# Reading a minibinder interface one mutation at a time

The target was a DUF4288 domain-containing protein from Exiguobacterium.

Target sequence: MARNPIVRHILISRQPRDEYVKYVMKCVSRGLKEHHEQVDARAMRQGDDIQTKWQINDRIIEVTLKSDVLASLETEPFALDEVFMRAFERNDVRLGPVKE

Starting minibinder: SIRGVIAGLEEILRRAEKVYPQARAKGLRPLAKSAANVIYLAERFLKWSRENINRPYSEEEMEGLELAVAVLLKELLELERINANN

The structures and binding effects below are a prediction model's presumably reasonable guesses, and none was measured.

## Positions facing the target's N-terminal region

I'd call F to H at position 45 neutral for predicted binding. In the starting design, this phenylalanine on binder helix 2 lay against I6, V7 and I10, a nonpolar patch on a target helix. Histidine kept only the contact with I10, while the binder's neighboring R44 came to rest against I6. A smaller, more polar ring thus did about as well, which suggests that the phenylalanine was getting little net benefit from its wider reach. The starting sequence remained the working design, the one each new variant was built on and compared with.

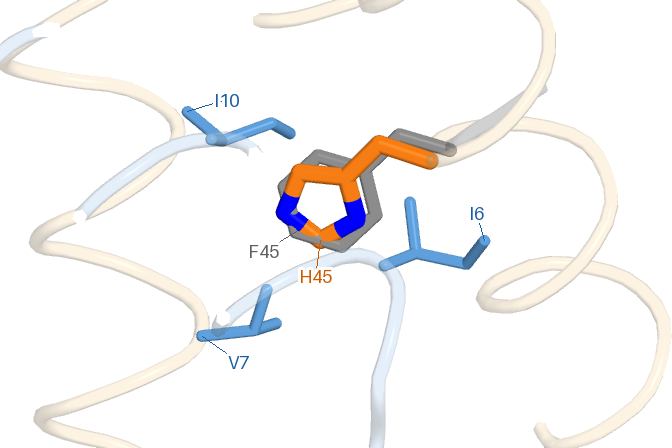
F to H at binder position 45, with the old side chain in gray, the new one in orange and target residues I6, V7 and I10 in blue. In every panel, a dashed line is a polar contact in that particular model; the text goes by what most predictions agree on, which may be fewer bonds.

The model estimated that E to V at position 61 diminished binding. This glutamate on binder helix 3 only grazed the target's A2, yet with valine the binder could not be placed reliably. So faint a contact doesn't explain the result. Valine's branched side chain is a poor fit for helices, and the mutation also removed a negative charge, so either might have mattered. E61 stayed.

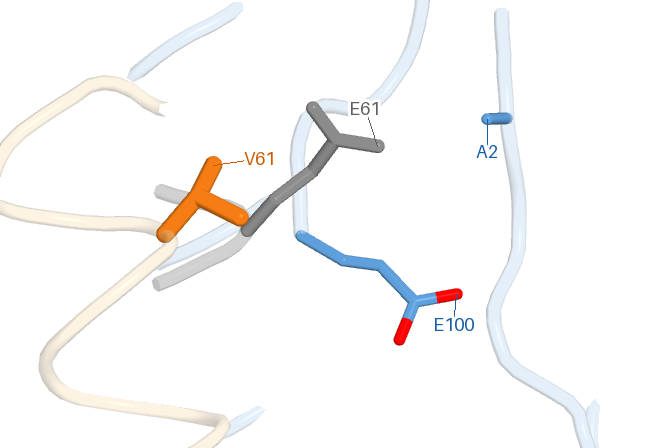
E to V at binder position 61, shown with target residues A2 and E100.

With E to A at position 60, the hold on the target was expected to weaken sharply. E60, also on helix 3, had rested against the target's R30, and the alanine variant had no trustworthy bound arrangement. Alanine is comfortable in helices, so I suspect the problem was reach: a methyl group can neither lie along an arginine as glutamate can nor complement its charge. The mutation was dropped.

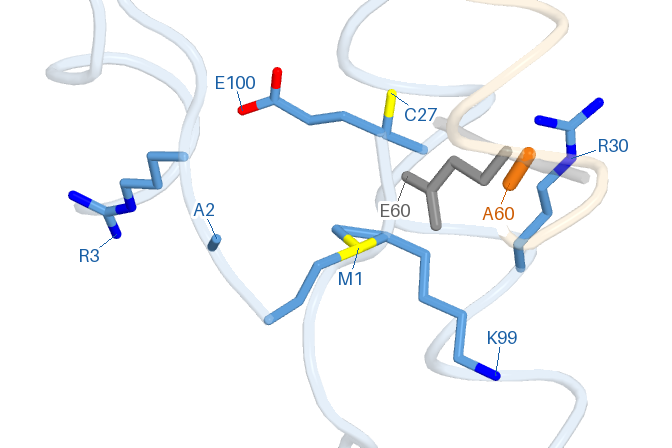
E to A at binder position 60, with nearby target residues including M1, A2, C27 and R30.

Consider A to Y at position 68, which made predicted binding far worse. The small alanine on helix 3 sat directly against the target's V7 and I10. With tyrosine there, the model found no convincing way to dock the binder. When an alanine already touches the opposing helix, there is often little spare room, and a large ring probably held the two surfaces apart. The working design kept A68.

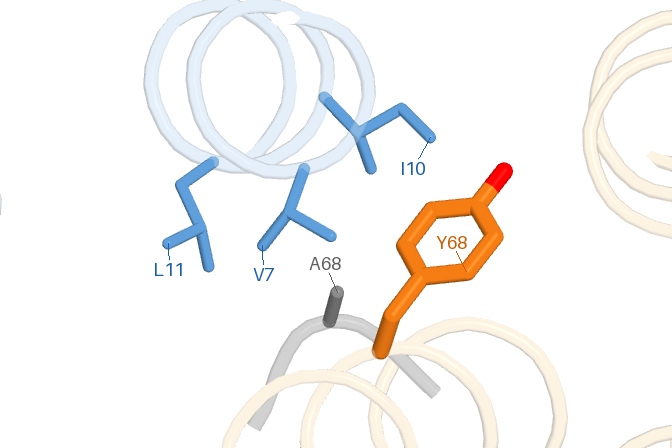
A to Y at binder position 68, shown with target residues V7, I10 and L11.

For F to L at position 45, the computed verdict was a greatly improved binder. Leucine kept phenylalanine's contacts with the target's I6 and I10 but gave up V7. Elsewhere on the binder, L65 picked up V7 and R44 settled against I6, while N37 lost its hydrogen bond to the target's R14.

My reading is that leucine stayed greasy enough for the isoleucines while letting the surrounding side chains fit better than the rigid ring had. Histidine had also brought R44 onto I6 without any predicted gain, so that contact alone was unlikely to be the reason. This variant became the working design.

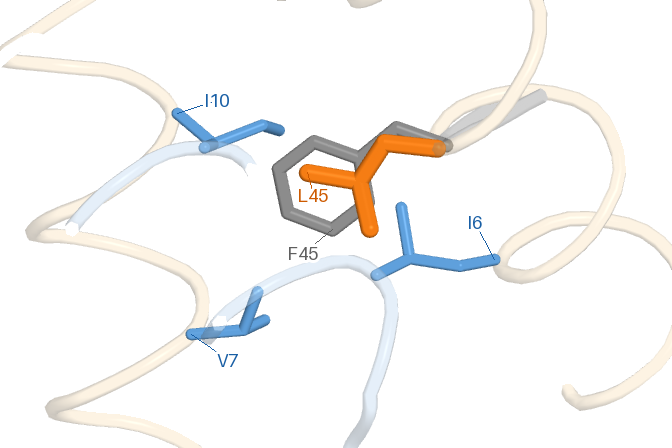
F to L at binder position 45, shown with target residues I6, V7 and I10.

## Around the target's R14 and R30

I'd call E to S at position 75 a winner for predicted binding. The glutamate on helix 3 had formed a salt bridge with the target's R14, and serine replaced it with a hydrogen bond. On binder helix 2, S34 and N37 also gained hydrogen bonds to R14, and L41 made contact with the target's H9. Farther away, the binder's E60 lost touch with the target's C27.

Giving up a salt bridge sounds costly, but exposed ion pairs compete with water and are often worth less than they appear. The shorter side chain may have let the arginine settle among polar groups from both binder helices. S75 joined L45 in the working design.

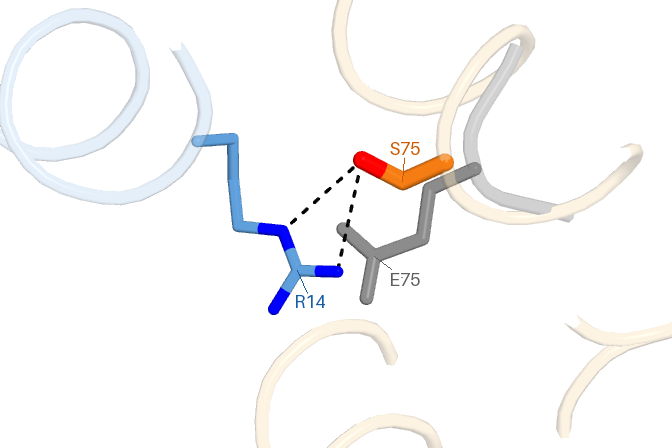
E to S at binder position 75, shown with target residue R14.

By the model's estimate, S to D at position 34 did not change binding. The serine's hydrogen bond to the target's R14 became a salt bridge. Any extra attraction may have been offset by the cost of stripping water from aspartate or fitting it into helix 2. Here too, a negative charge facing R14 offered no evident advantage over a hydroxyl, and S34 stayed.

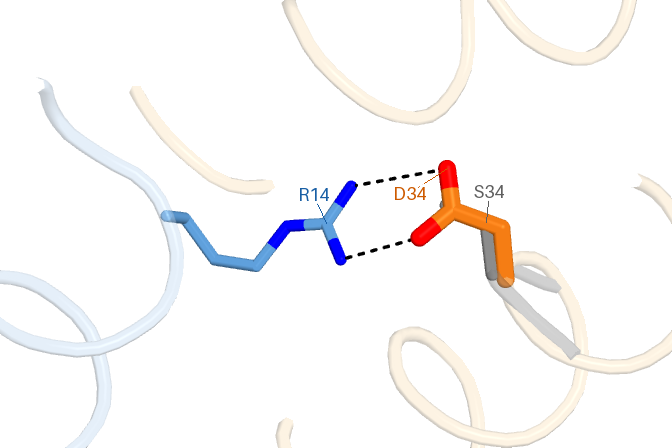
S to D at binder position 34, shown with target residue R14.

When E to M at position 60 was applied, binding was predicted to hold about steady. In the working design, E60 lay against the target's M1, A2 and R30 and formed a salt bridge with R30. Methionine lost the salt bridge and the A2 contact, but kept M1 and R30 and reached C27. Set beside the alanine result, though that came from an earlier background, this suggests that a long side chain mattered more here than a charge. The working design retained glutamate.

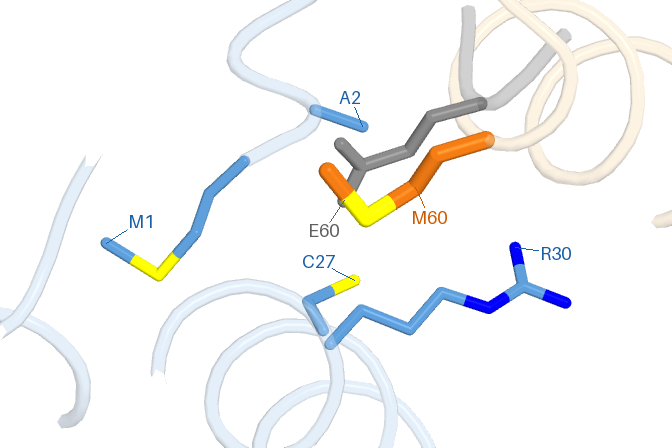
E to M at binder position 60, shown with target residues M1, A2, C27 and R30.

Take S to G at position 34, which worsened modelled binding. Glycine had no hydroxyl to offer the target's R14 and made no lasting contact of its own, and the binder's L41 lost its contact with R14 as well. Since serine and aspartate had performed alike, the position seemed to need a polar partner for the arginine. Glycine's flexibility may also have loosened helix 2. The mutation was not kept.

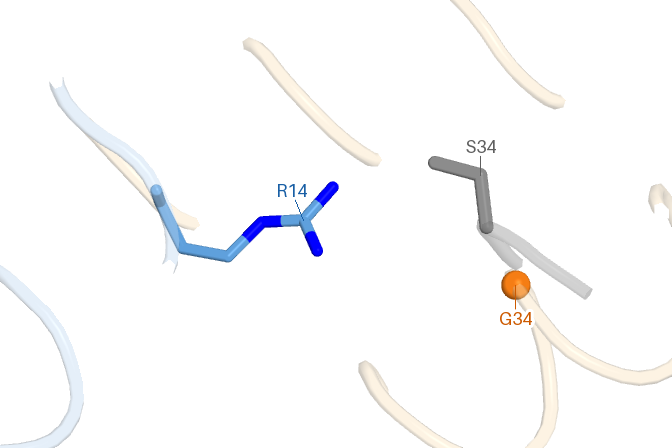
S to G at binder position 34, shown with target residue R14.

## The rim and the binder's outer surface

The variant with Y to N at position 40 was judged an equivalent binder in the prediction. The tyrosine on helix 2 only brushed the target's H9, and asparagine had no consistent contact. The binder's R44 also lost its contact with the target's I6 and its hydrogen bond to H9. That these could go at no apparent cost suggests this edge of the interface contributed little. Y40 remained.

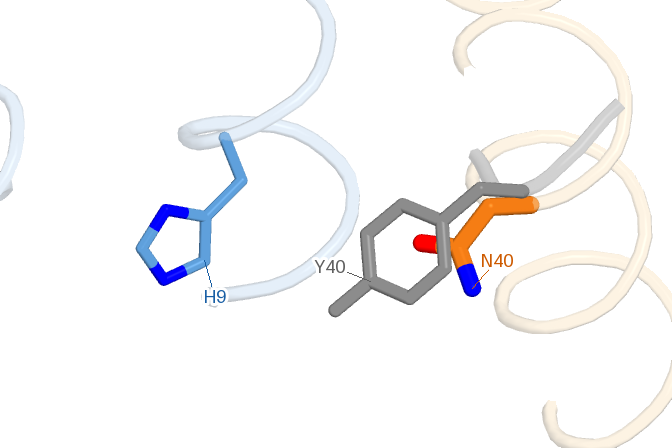
Y to N at binder position 40, shown with target residue H9.

I'd rate E to Y at position 17 as neutral for computed binding. This position was on binder helix 1, and neither side chain engaged the target in any sustained way. Helices 2 and 3 formed the binding face, so an added aromatic ring here presumably had nothing on the target to work with. The working design was unchanged.

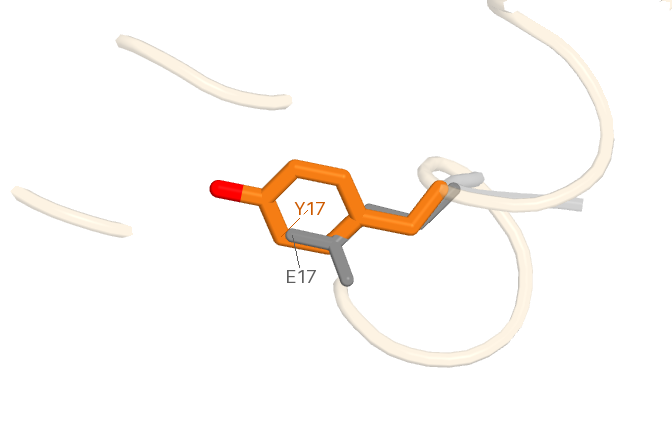
E to Y at binder position 17, with no target residue close enough to be drawn.

The model estimated that E to D at position 61 left binding about where it was. Both acids just skimmed the target's M1 and A2. Aspartate is not a good helix former either, so its tolerance hints that valine's earlier trouble had more to do with lost charge or polarity, or with its shape. The two were tested in different backgrounds, which keeps that inference tentative. E61 was retained.

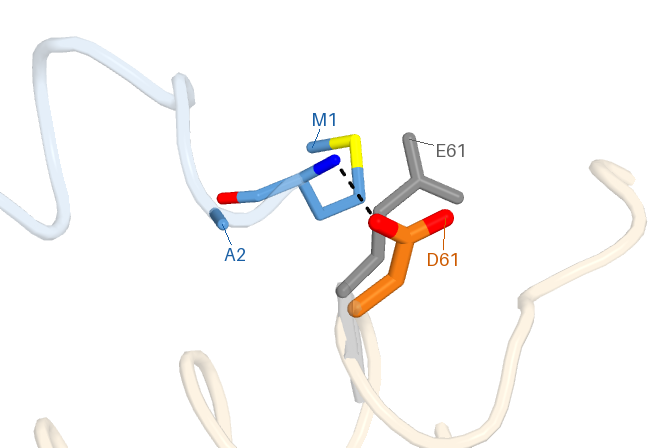
E to D at binder position 61, shown with target residues M1 and A2.

## Along the target helix from I6 to R14

With N to Y at position 37, binding was expected to weaken. The asparagine on helix 2 had been hydrogen bonded to the target's R14. Tyrosine instead bonded to the target's H9 and leaned on S13, and the binder's S34 lost its own bond to R14. The new contacts apparently did not make up for disturbing the polar group around the arginine. N37's bond had been dispensable when leucine arrived at position 45, so the wider disruption or the ring's bulk seems the likelier cause. N37 stayed.

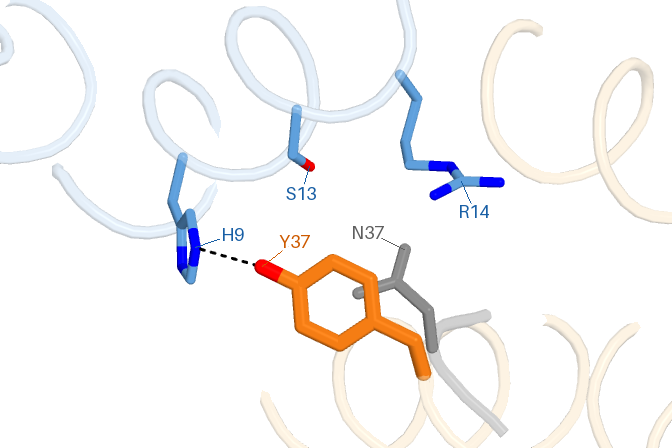
N to Y at binder position 37, shown with target residues H9, S13 and R14.

Consider A to F at position 68, which came with a large drop in predicted binding. Alanine was still tucked against the target's V7 and I10, whereas the phenylalanine variant yielded no dependable complex. Tyrosine had behaved the same way in the starting design, so its hydroxyl was probably not to blame. Even a purely hydrophobic ring facing hydrophobic residues appeared too big for this space. The mutation was discarded.

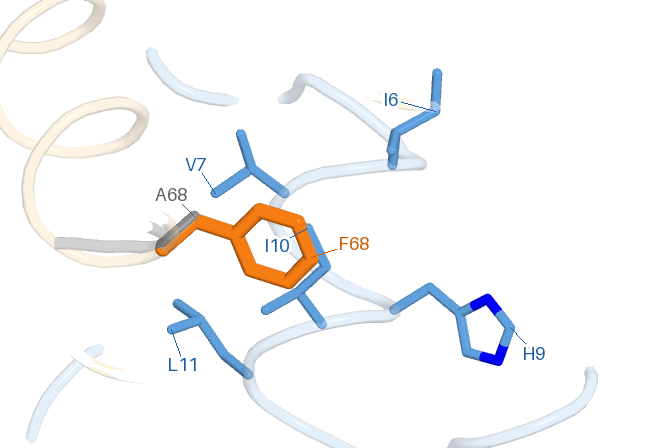
A to F at binder position 68, with the variant laid onto the working design's pose beside target residues I6, V7, H9, I10 and L11.

For L to K at position 45, the predicted verdict was a severely impaired binder. Leucine had covered the target's I6 and I10, and with lysine the model could not settle on a binding mode. In the old arrangement, lysine would likely have put a charge against nonpolar side chains that could not replace its surrounding water. Histidine, polar but mostly uncharged, had matched phenylalanine, which fits the idea that a full charge was the particular problem. L45 was kept.

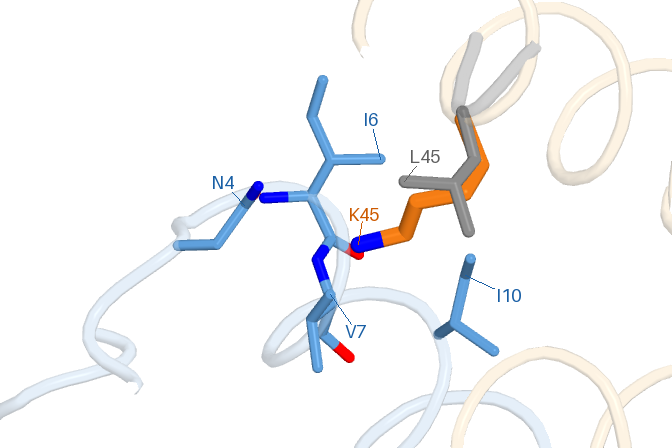
L to K at binder position 45, with the variant laid onto the working design's pose beside target residues N4, I6, V7 and I10.

## Binder helices 2 and 3 and the loop between them

I'd call Y to H at position 57 a draw for modelled binding. This residue sat in the loop leading into helix 3, and neither ring held a stable contact with the target. As at position 17, the mutation had no interaction to lose and made none. It was not carried forward.

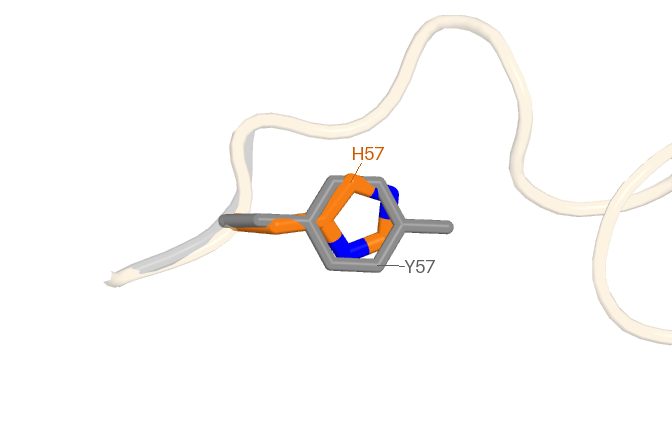
Y to H at binder position 57, with no target residue near enough to be shown.

In the model's estimate, L to M at position 65 made no real difference to binding. The leucine on helix 3 rested against the target's V7, while methionine only glanced it, and the binder's L41 lost contact with the target's H9. L65 had first reached V7 when leucine was placed at position 45. That the contact could fade harmlessly suggests it was not the main source of that gain. The working design kept L65.

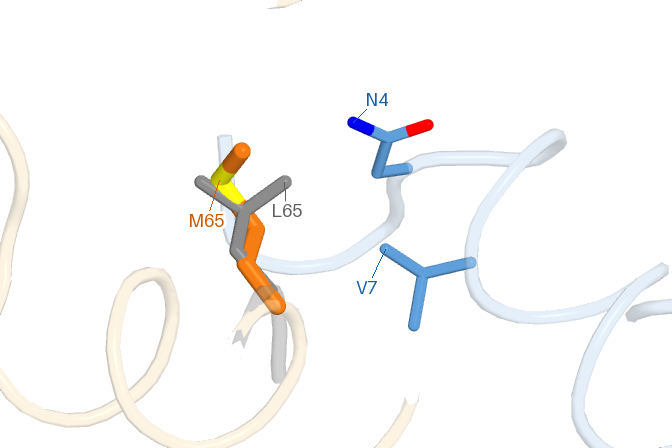
L to M at binder position 65, shown with target residues N4 and V7.

When R to M at position 44 was applied, binding was expected to persist much as before. The arginine on helix 2 lay against the target's I6 and hydrogen bonded to H9. Methionine touched both residues without the hydrogen bond. Nonpolar contact may have substituted for it, or it may never have been worth much, as the position 40 variant had implied. R44 remained.

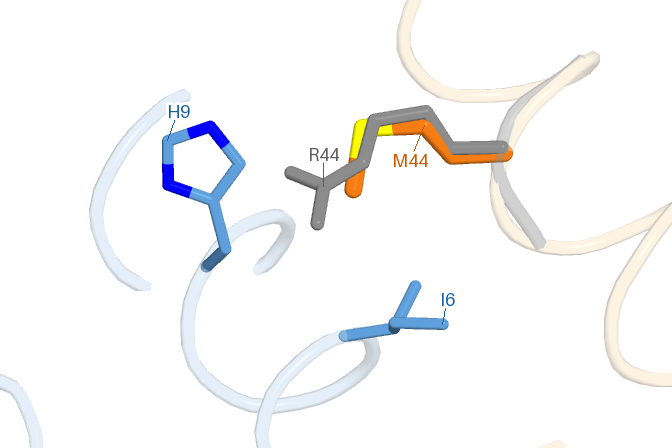
R to M at binder position 44, shown with target residues I6 and H9.

Take E to F at position 63, which reduced predicted binding. The glutamate on helix 3 formed salt bridges with the target's K26 and R30. Phenylalanine lay against the target's Y23 and K26 instead, but could not complement either positive charge. Unlike the glutamate at position 60, this one seemed valuable for its charge, although a single substitution can't separate that from a poor fit of the ring. E63 stayed.

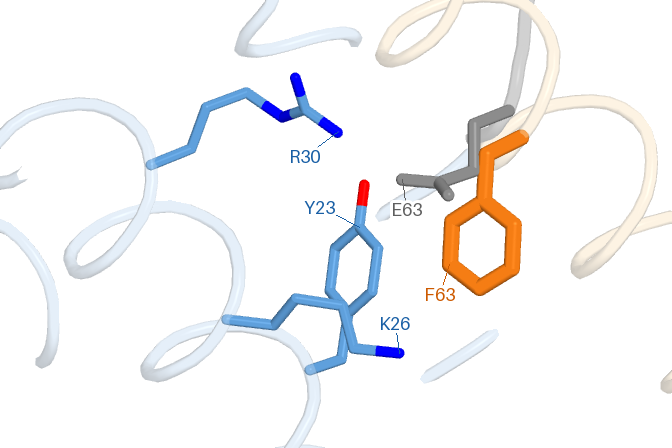
E to F at binder position 63, shown with target residues Y23, K26 and R30.

## The interface as a whole

The best design carried two mutations, F to L at position 45 and E to S at position 75. It was predicted to bind far better than the starting design, and its interface was modelled with confidence.

Its sequence: SIRGVIAGLEEILRRAEKVYPQARAKGLRPLAKSAANVIYLAERLLKWSRENINRPYSEEEMEGLELAVAVLLKSLLELERINANN

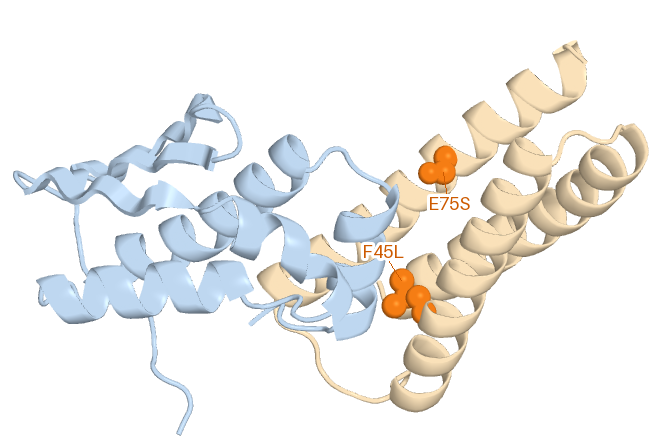
The whole final complex, with the target in pale blue, the binder in pale orange and the side chains that differ from the start as orange spheres.

The predictions favored a closely fitted aliphatic surface against the target's I6, V7 and I10. Leucine was the best residue tried at binder position 45, and alanine at 68 did far better than either aromatic replacement. The binder's L41, W48, L67, V71 and L72 extended this surface, with L67 reaching the target's L11 and Y23, but they were never varied, so their individual importance is unknown.

Around the target's R14, the model preferred compact polar side chains: serine or aspartate at binder position 34, asparagine at 37 and serine at 75. Toward the target's K26 and R30, it favored glutamate at binder position 63 and a long side chain at 60, where glutamate and methionine did equally well. Binder positions 17, 40, 44, 57 and 65 each tolerated the one mutation tried, and 61 accepted either acid.

For predicted binding, the main things to avoid were a large ring at binder position 68, lysine at 45 and shortening to alanine at 60. Glycine at 34, tyrosine at 37, valine at 61 and phenylalanine at 63 carried smaller but clear penalties.